Mutations in a minibinder designed against a Parcubacteria nucleoside 2-deoxyribosyltransferase

A helical phenylalanine, met by two helices of the starting binder, marked the site on the target, a nucleoside 2-deoxyribosyltransferase from the Parcubacteria group. All structures and binding effects described here were predicted by computation, and none was measured experimentally.

Target sequence: MKKKKIFLICPVRGVKPEITEKIKKYAEKLEKRGYQVHLPIRDTKQDDPSGGINICDTNLEKIFEADEIQVWYQKESKGIHFDLGAAYMLIRILGYKKRVVFVNKDEFAQEIAEKNGKAFFQVLNFLDENS

Starting 75-residue binder: LTPELLEEVKAFARTDPDLFDIVRKVFSLVEEHGLTNEQMVQLAEELAKAAGSDSDDLKARTEKKLAERRAARAQ

Backbone model:
């Protein structure tokens, strides 16, 4: 039986070391439970002579392959918002069935409650409801 | 989004893009025009809609590209 594949959307650049360690430990916990986890900060090659295009293509491919998408949300991360947009397009626009789990939902619940982010709040809300 | 960006969306959609093409185009336009996260999502939606997201064609083109990339990585 093939392991269930998880893509963990997480911040890569500008992340506090203690947050990076929490994310890595969380991914290891999932792996001990028998999941195959793609963790971008660990598993996506970061030297990209194309200026980011190869990283985007790799992440999209892994999101496409994943059975479940998990999200470690950080408001300041441009990369996770791009990945969230890609996941949104796969699920809502193209109709693919992917379960979505927000790992640190408590930490961004205030942004959801404030309801003032126009299009992007709608993306977060849609993905949260699809979980 | 400006009328100019929407015209770029229409022109790009005529090239029968797959999702990889759309993601790369969004990345390029975000960098070129300094778009916000909200504008990025709106642009992606407009590109997908213009590229035929209501039909199986966009999905089929995307799955073909995925298979090609996976075959190339296996070499």
């Amino acid at each position: 039986m093939k392991k269930k594949k998880i893509f963990l959307i997480c911040p890569v650049r500008g992340v506090k070391p203690e947050i990076t360690e929490k994310i890595k430990k969380y991914a290891e916990k999932l792996e001990k439970r028998g999941y195959q986890v793609h963790l971008p900060i660990r598993d996506t090659k970061q030297d990209d002579p194309s200026g980011g295009i190869n990283i985007c293509d790799t992440n999209l491919e892994k999101i496409f392959e994943a059975d479940e998408i998990q999200v470690w949300y950080q408001k300041e991360s441009k990369g996770i918002h791009f990945d969230l947009g890609a996941a949104y397009m796969l699920i809502r626009i193209l109709g693919y069935k992917k379960r979505v789990v927000f790992v640190n939902k408590d930490e961004f619940a205030q942004e959801i409650a404030e309801k003032n982010g126009k299009a992007f709040f709608q993306v977060l809300n849609f993905l949260d409801e699809n979980s | 989004l400006t009328p100019e960006l929407l015209e770029e969306v229409k022109a790009f959609a005529r090239t029968d893009p797959d999702l990889f093409d759309i993601v790369r185009k969004v990345f390029s336009l975000v960098e070129e025009h300094g778009l916000t996260n909200e504008q990025m999502v709106q642009l992606a939606e407009e590109l997908a809609k213009a590229a035929g997201s209501d039909s199986d064609d966009l999905k089929a083109r995307t799955e073909k590209k995925l298979a090609e990339r996976r075959a190339a990585r296996a070499q």

That phenylalanine, target Phe82, shared a hydrophobic surface with Leu60 and Met89, against which binder helix 2 lay. Helix 3 extended across target His81, Tyr88, Phe120 and Val123, while helix 4 ran from target Leu94 and Tyr96 to the acidic Asp57, Glu61 and Glu65. Each trial mutated the reference, meaning the best design up to that point, and was compared with it.

Trial 1. I22K replaced an isoleucine of binder helix 2 that rested against target Met89. Computed binding went down sharply, and the mutation was discarded. The variant could not be placed reliably on the target, so its contacts were unknown. A charged lysine was probably costly to bury against the nonpolar methionine.

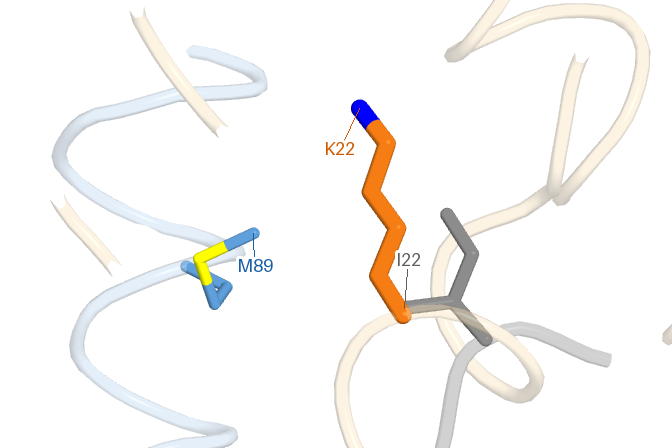
I22K beside target Met89, with the old side chain in gray, the new one in orange and the target in blue. Each close-up shows one of several predicted models, with close polar atoms joined by dashes; the discussion ignores those that don't recur across predictions.

Trial 2. A44G removed the methyl group with which this helix 3 position touched target Met89. The variant was predicted to bind more tightly and became the reference. Gly44 only grazed the methionine, so the contacts did not explain the gain.

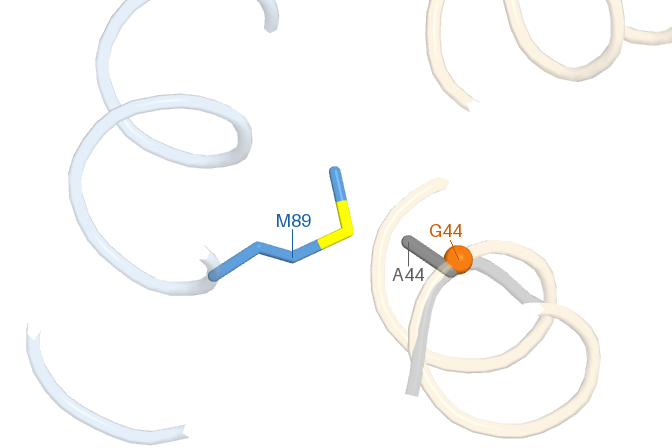
A44G beside target Met89.

Trial 3. F20Y added a hydroxyl to a helix 2 ring that lay against target Asp57, Leu60, Glu61 and Phe64. The mutation was predicted to diminish binding greatly and was not kept. No dependable model of the complex emerged. The hydroxyl may have lacked room, or lost its surrounding water without finding a well-placed hydrogen-bond partner.

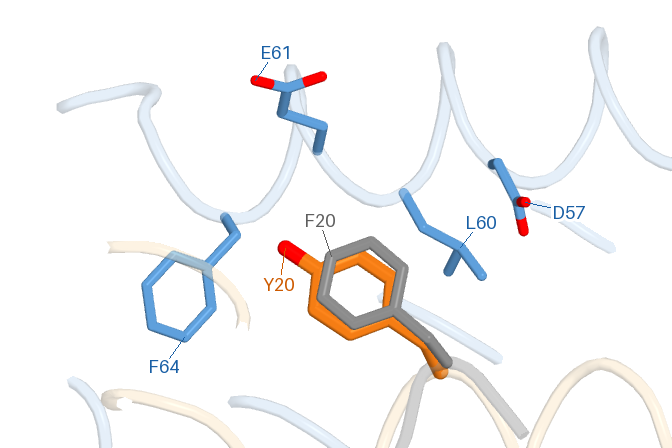
F20Y with target Asp57, Leu60, Glu61 and Phe64.

Trial 4. F27I, L35M and K59R were made together. Binder Phe27 had touched target Gly51, Gly52, Cys56 and Phe82, loop residue Leu35 had made a backbone hydrogen bond to target Lys78, and Lys59 in helix 4 had leaned on target Tyr96. The combination was inferior by the score and was dropped. Ile27 kept only target Cys56 and Phe82, Met35 made no lasting contact, and Arg59 stayed on the tyrosine. Binder Asn37 also lost target Phe120. The thinner interface probably mattered, although no single mutation could be blamed.

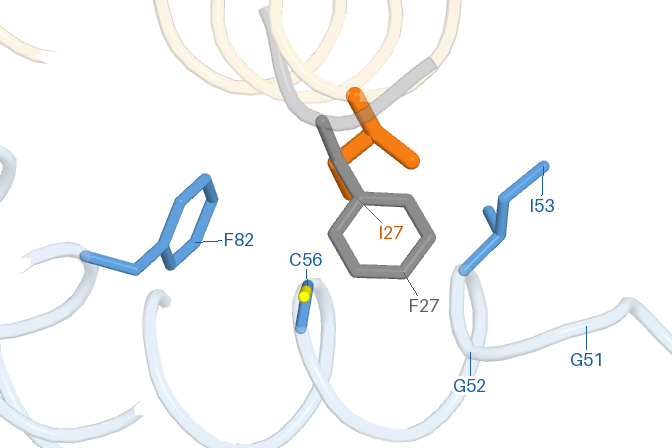
F27I with target Gly51, Gly52, Ile53, Cys56 and Phe82.

Trial 5. A48I enlarged a helix 3 alanine that just brushed target Ile93. The variant was predicted to bind more weakly, and the reference stood. Ile48 packed against target Met89 and Ile93, but binder Glu45, about one turn away, lost its packing on target Tyr88. The branched side chain may have gained local contact by displacing its own helix.

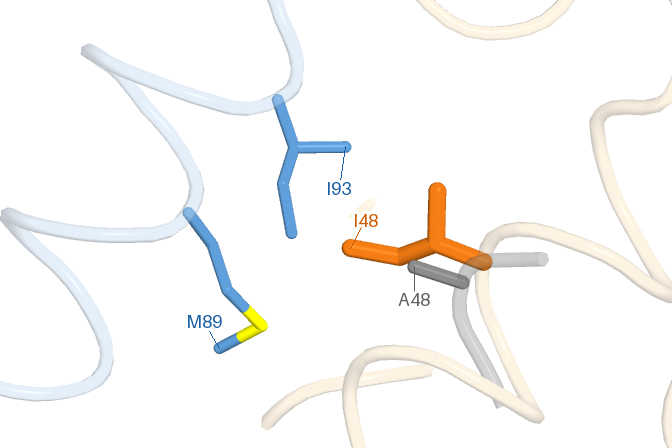
A48I with target Met89 and Ile93.

Trial 6. V9A, V23Q and Q42E changed helices 1, 2 and 3, respectively. Of the old residues, only Val23 had steady contacts, with target Leu60 and Phe82. Computed binding went up, and all three mutations were carried forward. Gln23 kept both partners, reached target Ala86 and Met89, and hydrogen-bonded to the backbone of Phe82. Glu42 met target Ala119, while Ala9 stayed off the interface. Binder Ile22 and Val26 gained packing on target Met89 and Phe82, respectively, and binder Leu19 lost target Leu94. Glutamine plausibly suited this hydrophobic patch because its amide found a partner, but its contribution was not isolated.

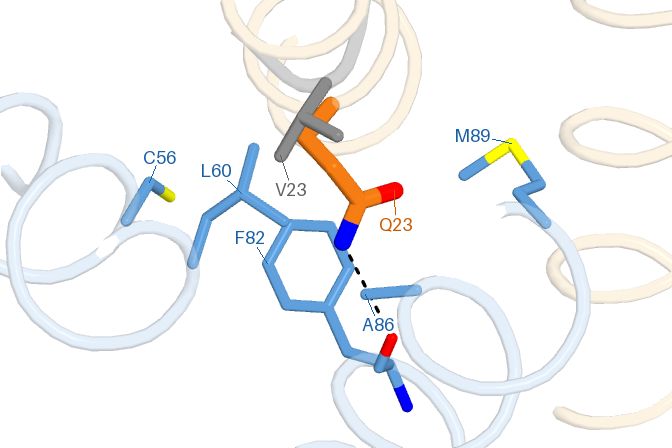
V23Q with target Cys56, Leu60, Phe82, Ala86 and Met89.

Trial 7. F27H put a smaller, more polar ring where phenylalanine touched target Cys56 and Phe82. Computed binding was about the same, and the reference was retained. His27 touched only target Phe82, suggesting that contact with the cysteine was dispensable.

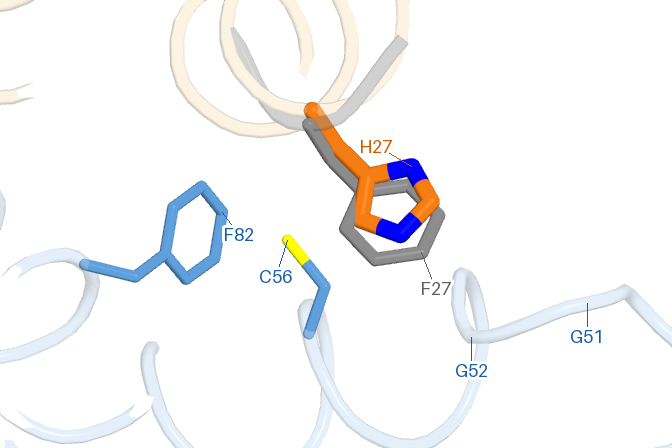
F27H with target Gly51, Gly52, Cys56 and Phe82.

Trial 8. G44F, L58I and R69L were combined. Binder Gly44 had grazed target Met89; in helix 4, Leu58 had rested on target Leu94, and Arg69 had formed salt bridges with target Asp57 and Glu61. The variant was roughly equal by the score and was not adopted. Phe44 reached target Phe82 and Gly85, Ile58 kept target Leu94, and Leu69 packed on target Glu61 without pairing charges. Elsewhere, among other shifts, binder Gln23 gained a hydrogen bond to the backbone of target Cys56, and binder Arg73 lost its salt bridge to target Glu65. New contacts may have offset the lost ion pairs. The tolerance of phenylalanine also argued against simple relief of crowding as the reason for the A44G gain.

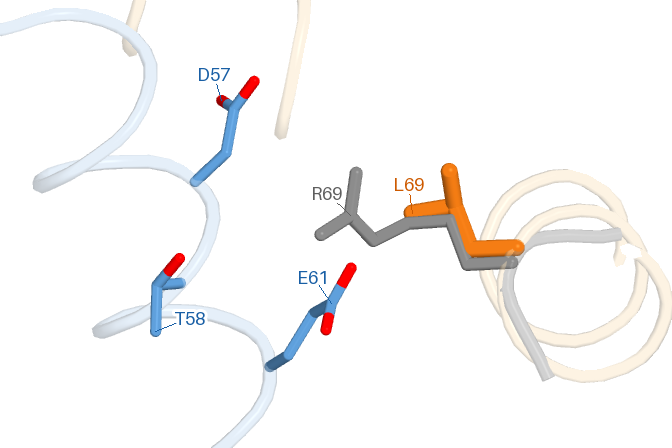
R69L with target Asp57, Thr58 and Glu61.

Trial 9. L58E placed a carboxylate where the helix 4 leucine met target Leu94. The variant was predicted to bind far more weakly and was rejected. Its position on the target was uncertain. The likely cause was the exchange of a leucine-to-leucine contact for a charge that favors water.

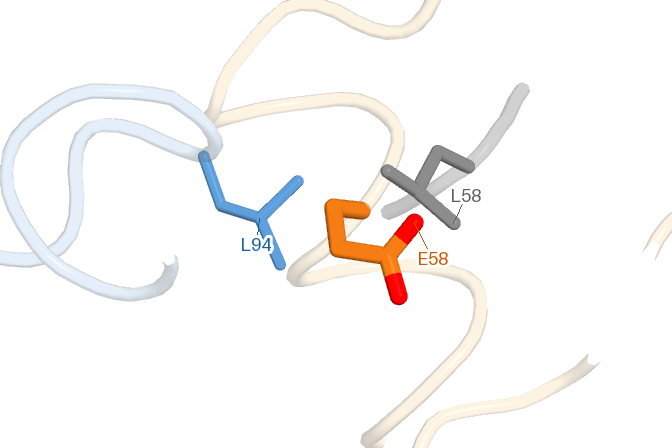
L58E near target Leu94, with the variant superimposed on the pose of the earlier design.

Trial 10. S55R and K64E both altered helix 4, where Ser55 lightly touched target Ile93 and Leu94 and binder Lys64 had no steady partner. Predicted binding hardly moved, and neither was kept. Arg55 packed on target Leu94, and Glu64 remained off the interface. Binder Phe27 picked up target Gly51, and binder Lys59 target Leu94, but the added contacts brought no evident net benefit.

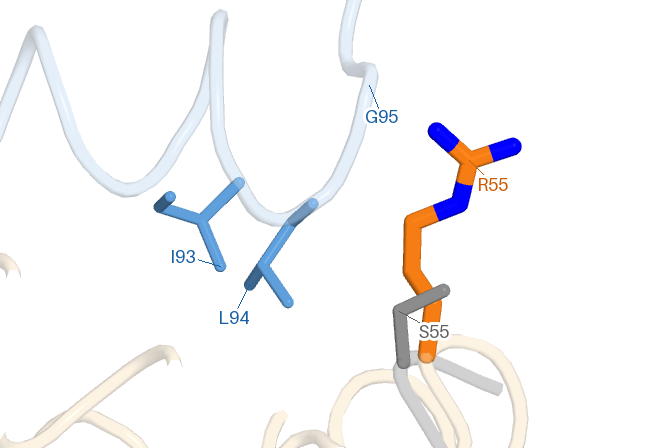
S55R with target Ile93, Leu94 and Gly95.

Trial 11. F20E, A60R and E63L were introduced together. Binder Phe20 had lain against target Asp57, Leu60 and Glu61; in helix 4, Ala60 had no regular contact and Glu63 had hydrogen-bonded to target Tyr96. The set was far inferior by the score and was discarded, with no trustworthy bound arrangement. Glu20 would have put a negative charge beside acidic residues while removing the ring, and Leu63 could not supply the side-chain hydrogen bond. Given trial 3, position 20 was a likely but unproven cause.

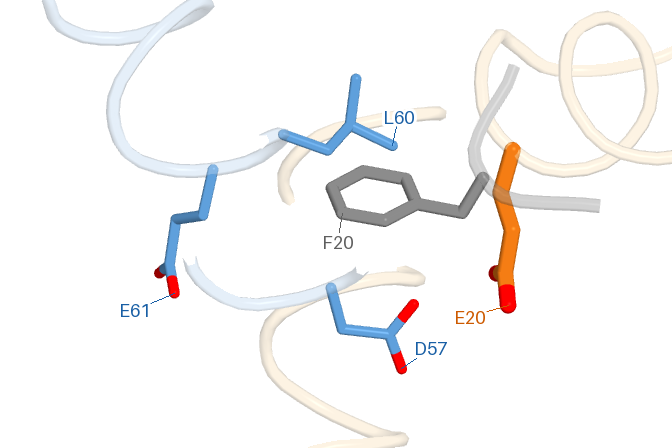
F20E with target Asp57, Leu60 and Glu61.

Trial 12. F27M and E45I replaced the helix 2 ring on target Cys56 and Phe82 and a helix 3 glutamate that both packed against and hydrogen-bonded to target Tyr88. The pair was predicted to boost binding and entered the reference. Met27 touched target Gly52, Ile53 and Phe82, and Ile45 lay on the tyrosine without the hydrogen bond. Flexible methionine may have followed the surface more closely, and isoleucine may have suited the aromatic ring, but their effects were not separated.

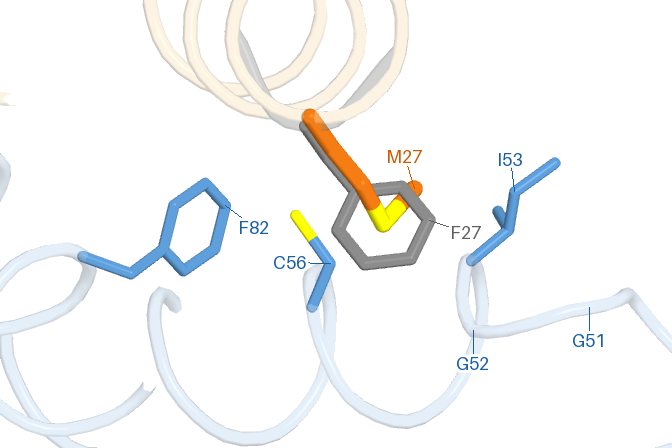
F27M with target Gly51, Gly52, Ile53, Cys56 and Phe82.

Trial 13. S55R was tested alone, at a serine with no persistent target contact in this reference. Computed binding stayed about level, so the serine remained. Arg55 reached target Ile93 and Leu94, but any benefit from that packing may have been cancelled by the cost of ordering a long side chain.

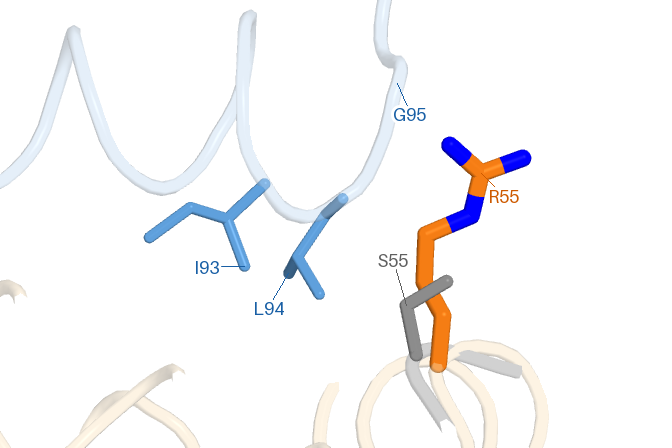
S55R beside target Ile93, Leu94 and Gly95.

Trial 14. N37G and L58W were paired. Asn37 in binder helix 3 had hydrogen-bonded to the backbone of target Lys75 and touched Lys78 and His81, while binder Leu58 had rested on target Leu94. The variant was comparable by the score and was not carried forward. Gly37 kept only faint contact, whereas Trp58 covered target Ile93 and Leu94. Among other shifts, binder Leu35 regained its backbone hydrogen bond to target Lys78, and binder Gln23 lost target Leu60 and Met89. Gains and losses may have balanced. With trials 8 and 9, this suggested that nonpolar character mattered more than shape at position 58.

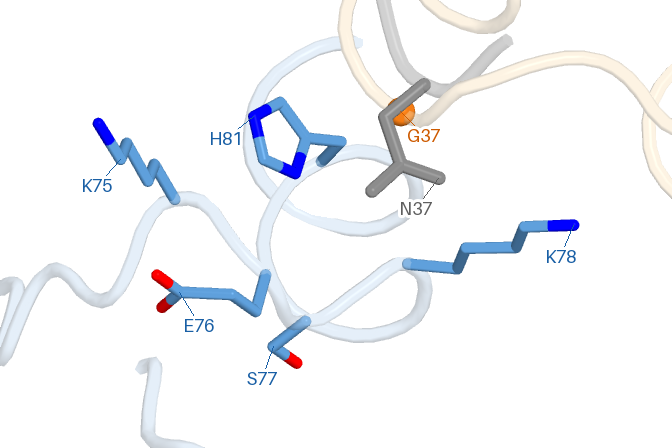
N37G with target Lys75, Glu76, Ser77, Lys78 and His81.

Trial 15. R14A shortened a helix 1 arginine that made no stable contact with the target. The variant was predicted to bind about as tightly as the reference, which was retained. Ala14 was likewise off the interface, consistent with the lack of effect.

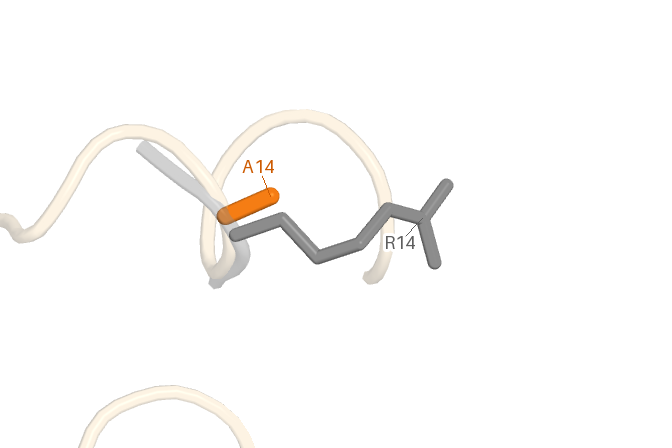
R14A, with no target residue near enough to be shown.

Trial 16. R73K exchanged a helix 4 arginine that formed salt bridges with target Glu61 and Glu65. Computed binding was essentially unchanged, and the arginine stayed. Lys73 paired only with target Glu61, so a positive charge near that residue may have been sufficient.

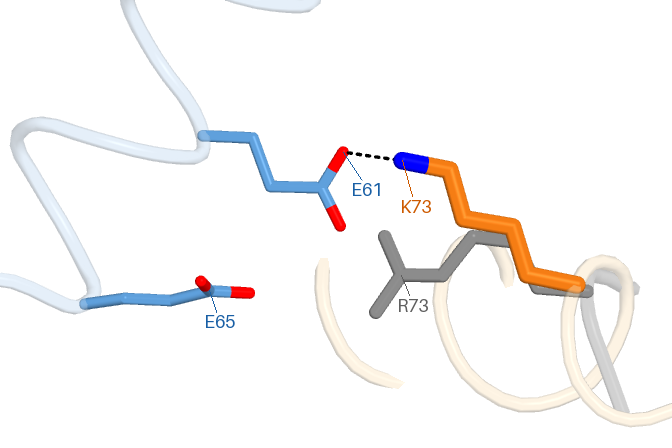
R73K with target Glu61 and Glu65.

Trial 17. G52A in helix 3 was combined with S55R and L66I in helix 4. Binder Gly52 and Ser55 had no steady contacts, and Leu66 had packed against target Glu61 and Phe64. The variant was superior by the score and became the reference. Ala52 brushed target Ile93, Arg55 met target Leu94, and Ile66 kept the leucine's partners. Binder Glu63 shifted its packing from target Tyr96 to Phe64, and binder Gln23 lost target Ala86. Since S55R alone had been neutral, the gain may have come from helix stabilization by alanine, a closer fit of isoleucine, or the combination.

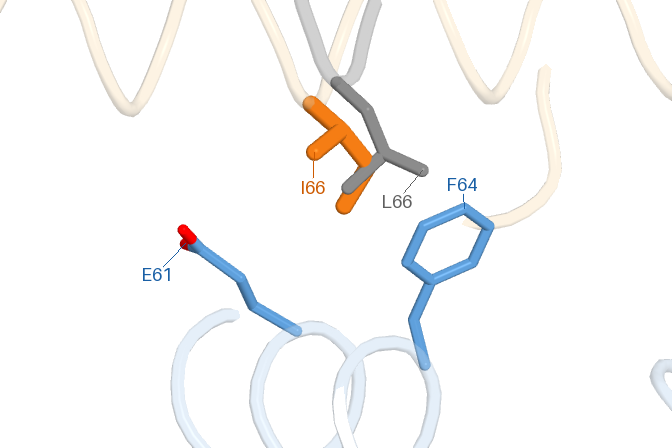
L66I with target Glu61 and Phe64.

Trial 18. L19R, F20E and M27A all changed helix 2. Leu19 had touched target Leu60, Met89 and Leu90; Phe20 had touched target Asp57, Leu60 and Glu61; and Met27 had touched target Gly52, Ile53 and Phe82. Computed binding went down steeply, and the reference was kept. The complex could not be modelled with confidence. The mutations probably stripped much of the helix's hydrophobic face and left charges against nonpolar or like-charged surface, though their individual costs were unknown.

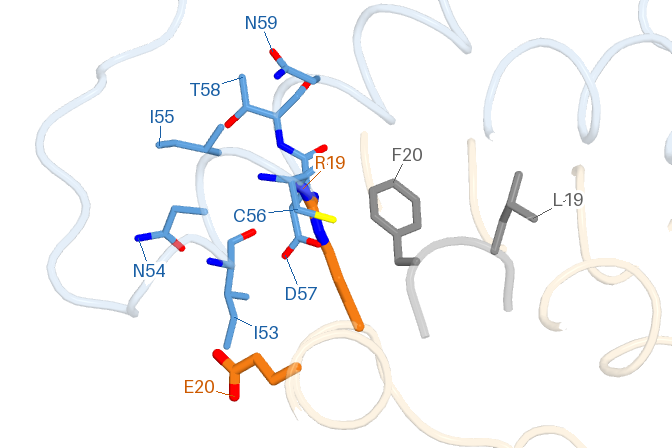
L19R and F20E near target residues Ile53 through Asn59, with the variant superimposed on the pose of the earlier design.

Trial 19. V41S, R55A and E63Y were made together. Val41 in binder helix 3 had sat among target His81, Phe120 and Val123; binder Arg55 had lain on target Leu94; and binder Glu63 had touched target Phe64 and hydrogen-bonded to Tyr96. The set was predicted to diminish binding greatly and was rejected. Ser41 and Ala55 made only marginal contacts, and Tyr63 kept the packing but lost the hydrogen bond, although binder Gln23 regained target Ala86. A small polar serine in a largely hydrophobic recess was a plausible cause, but the other losses could also have contributed.

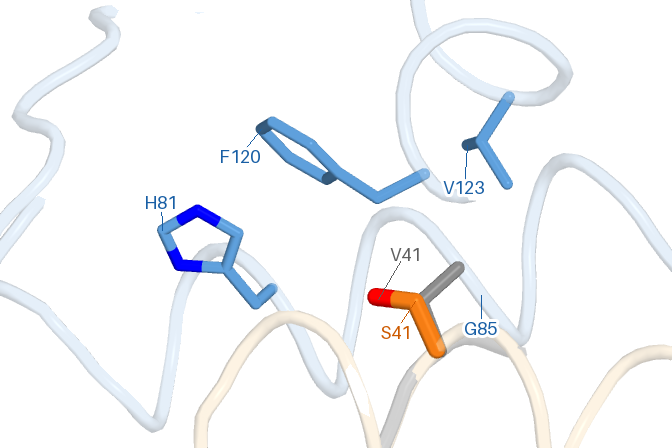
V41S with target His81, Gly85, Phe120 and Val123.

The best design overall was that of trial 17, carrying V9A, V23Q, F27M, Q42E, A44G, E45I, G52A, S55R and L66I. It was predicted to bind far more tightly than the starting design, and its interface was modelled with confidence.

Final sequence: LTPELLEEAKAFARTDPDLFDIQRKVMSLVEEHGLTNEQMVELGIELAKAAASDRDDLKARTEKKIAERRAARAQ

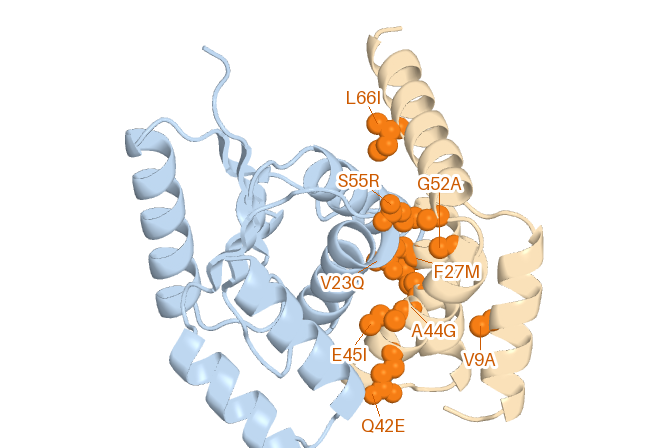
The final complex, with the target in pale blue, the binder in pale orange and side chains that differ from the start as orange spheres.

For this target, the predictions favored a mostly hydrophobic face on binder helix 2, with Leu19, Phe20 and Ile22 covering target Leu60 and Met89. Over target Phe82, they favored designs with Gln23, whose amide could reach the target backbone, and Met27, although both arrived alongside other mutations. On helix 3, the preferred designs had Val41 against target Phe120 and Val123, glycine at 44, isoleucine at 45 against target Tyr88, and a small residue at 48. On helix 4, they had a nonpolar residue at 58 against target Leu94, Glu63 hydrogen-bonded to target Tyr96, and Ile66 against target Phe64. Basic residues at binder positions 69, 70 and 73 complemented the target's acidic patch, though individual salt bridges appeared replaceable.

The predictions disfavored lysine at binder position 22, glutamate at 58, isoleucine at 48, and even one added hydroxyl on Phe20. Combinations that put charges on the hydrophobic face of helix 2, or gave up Val41 packing along with the Glu63 hydrogen bond, also fared poorly. Extra contacts alone did not reliably help, and the predictions favored keeping the nonpolar center intact and admitting polar groups there only where they had a partner.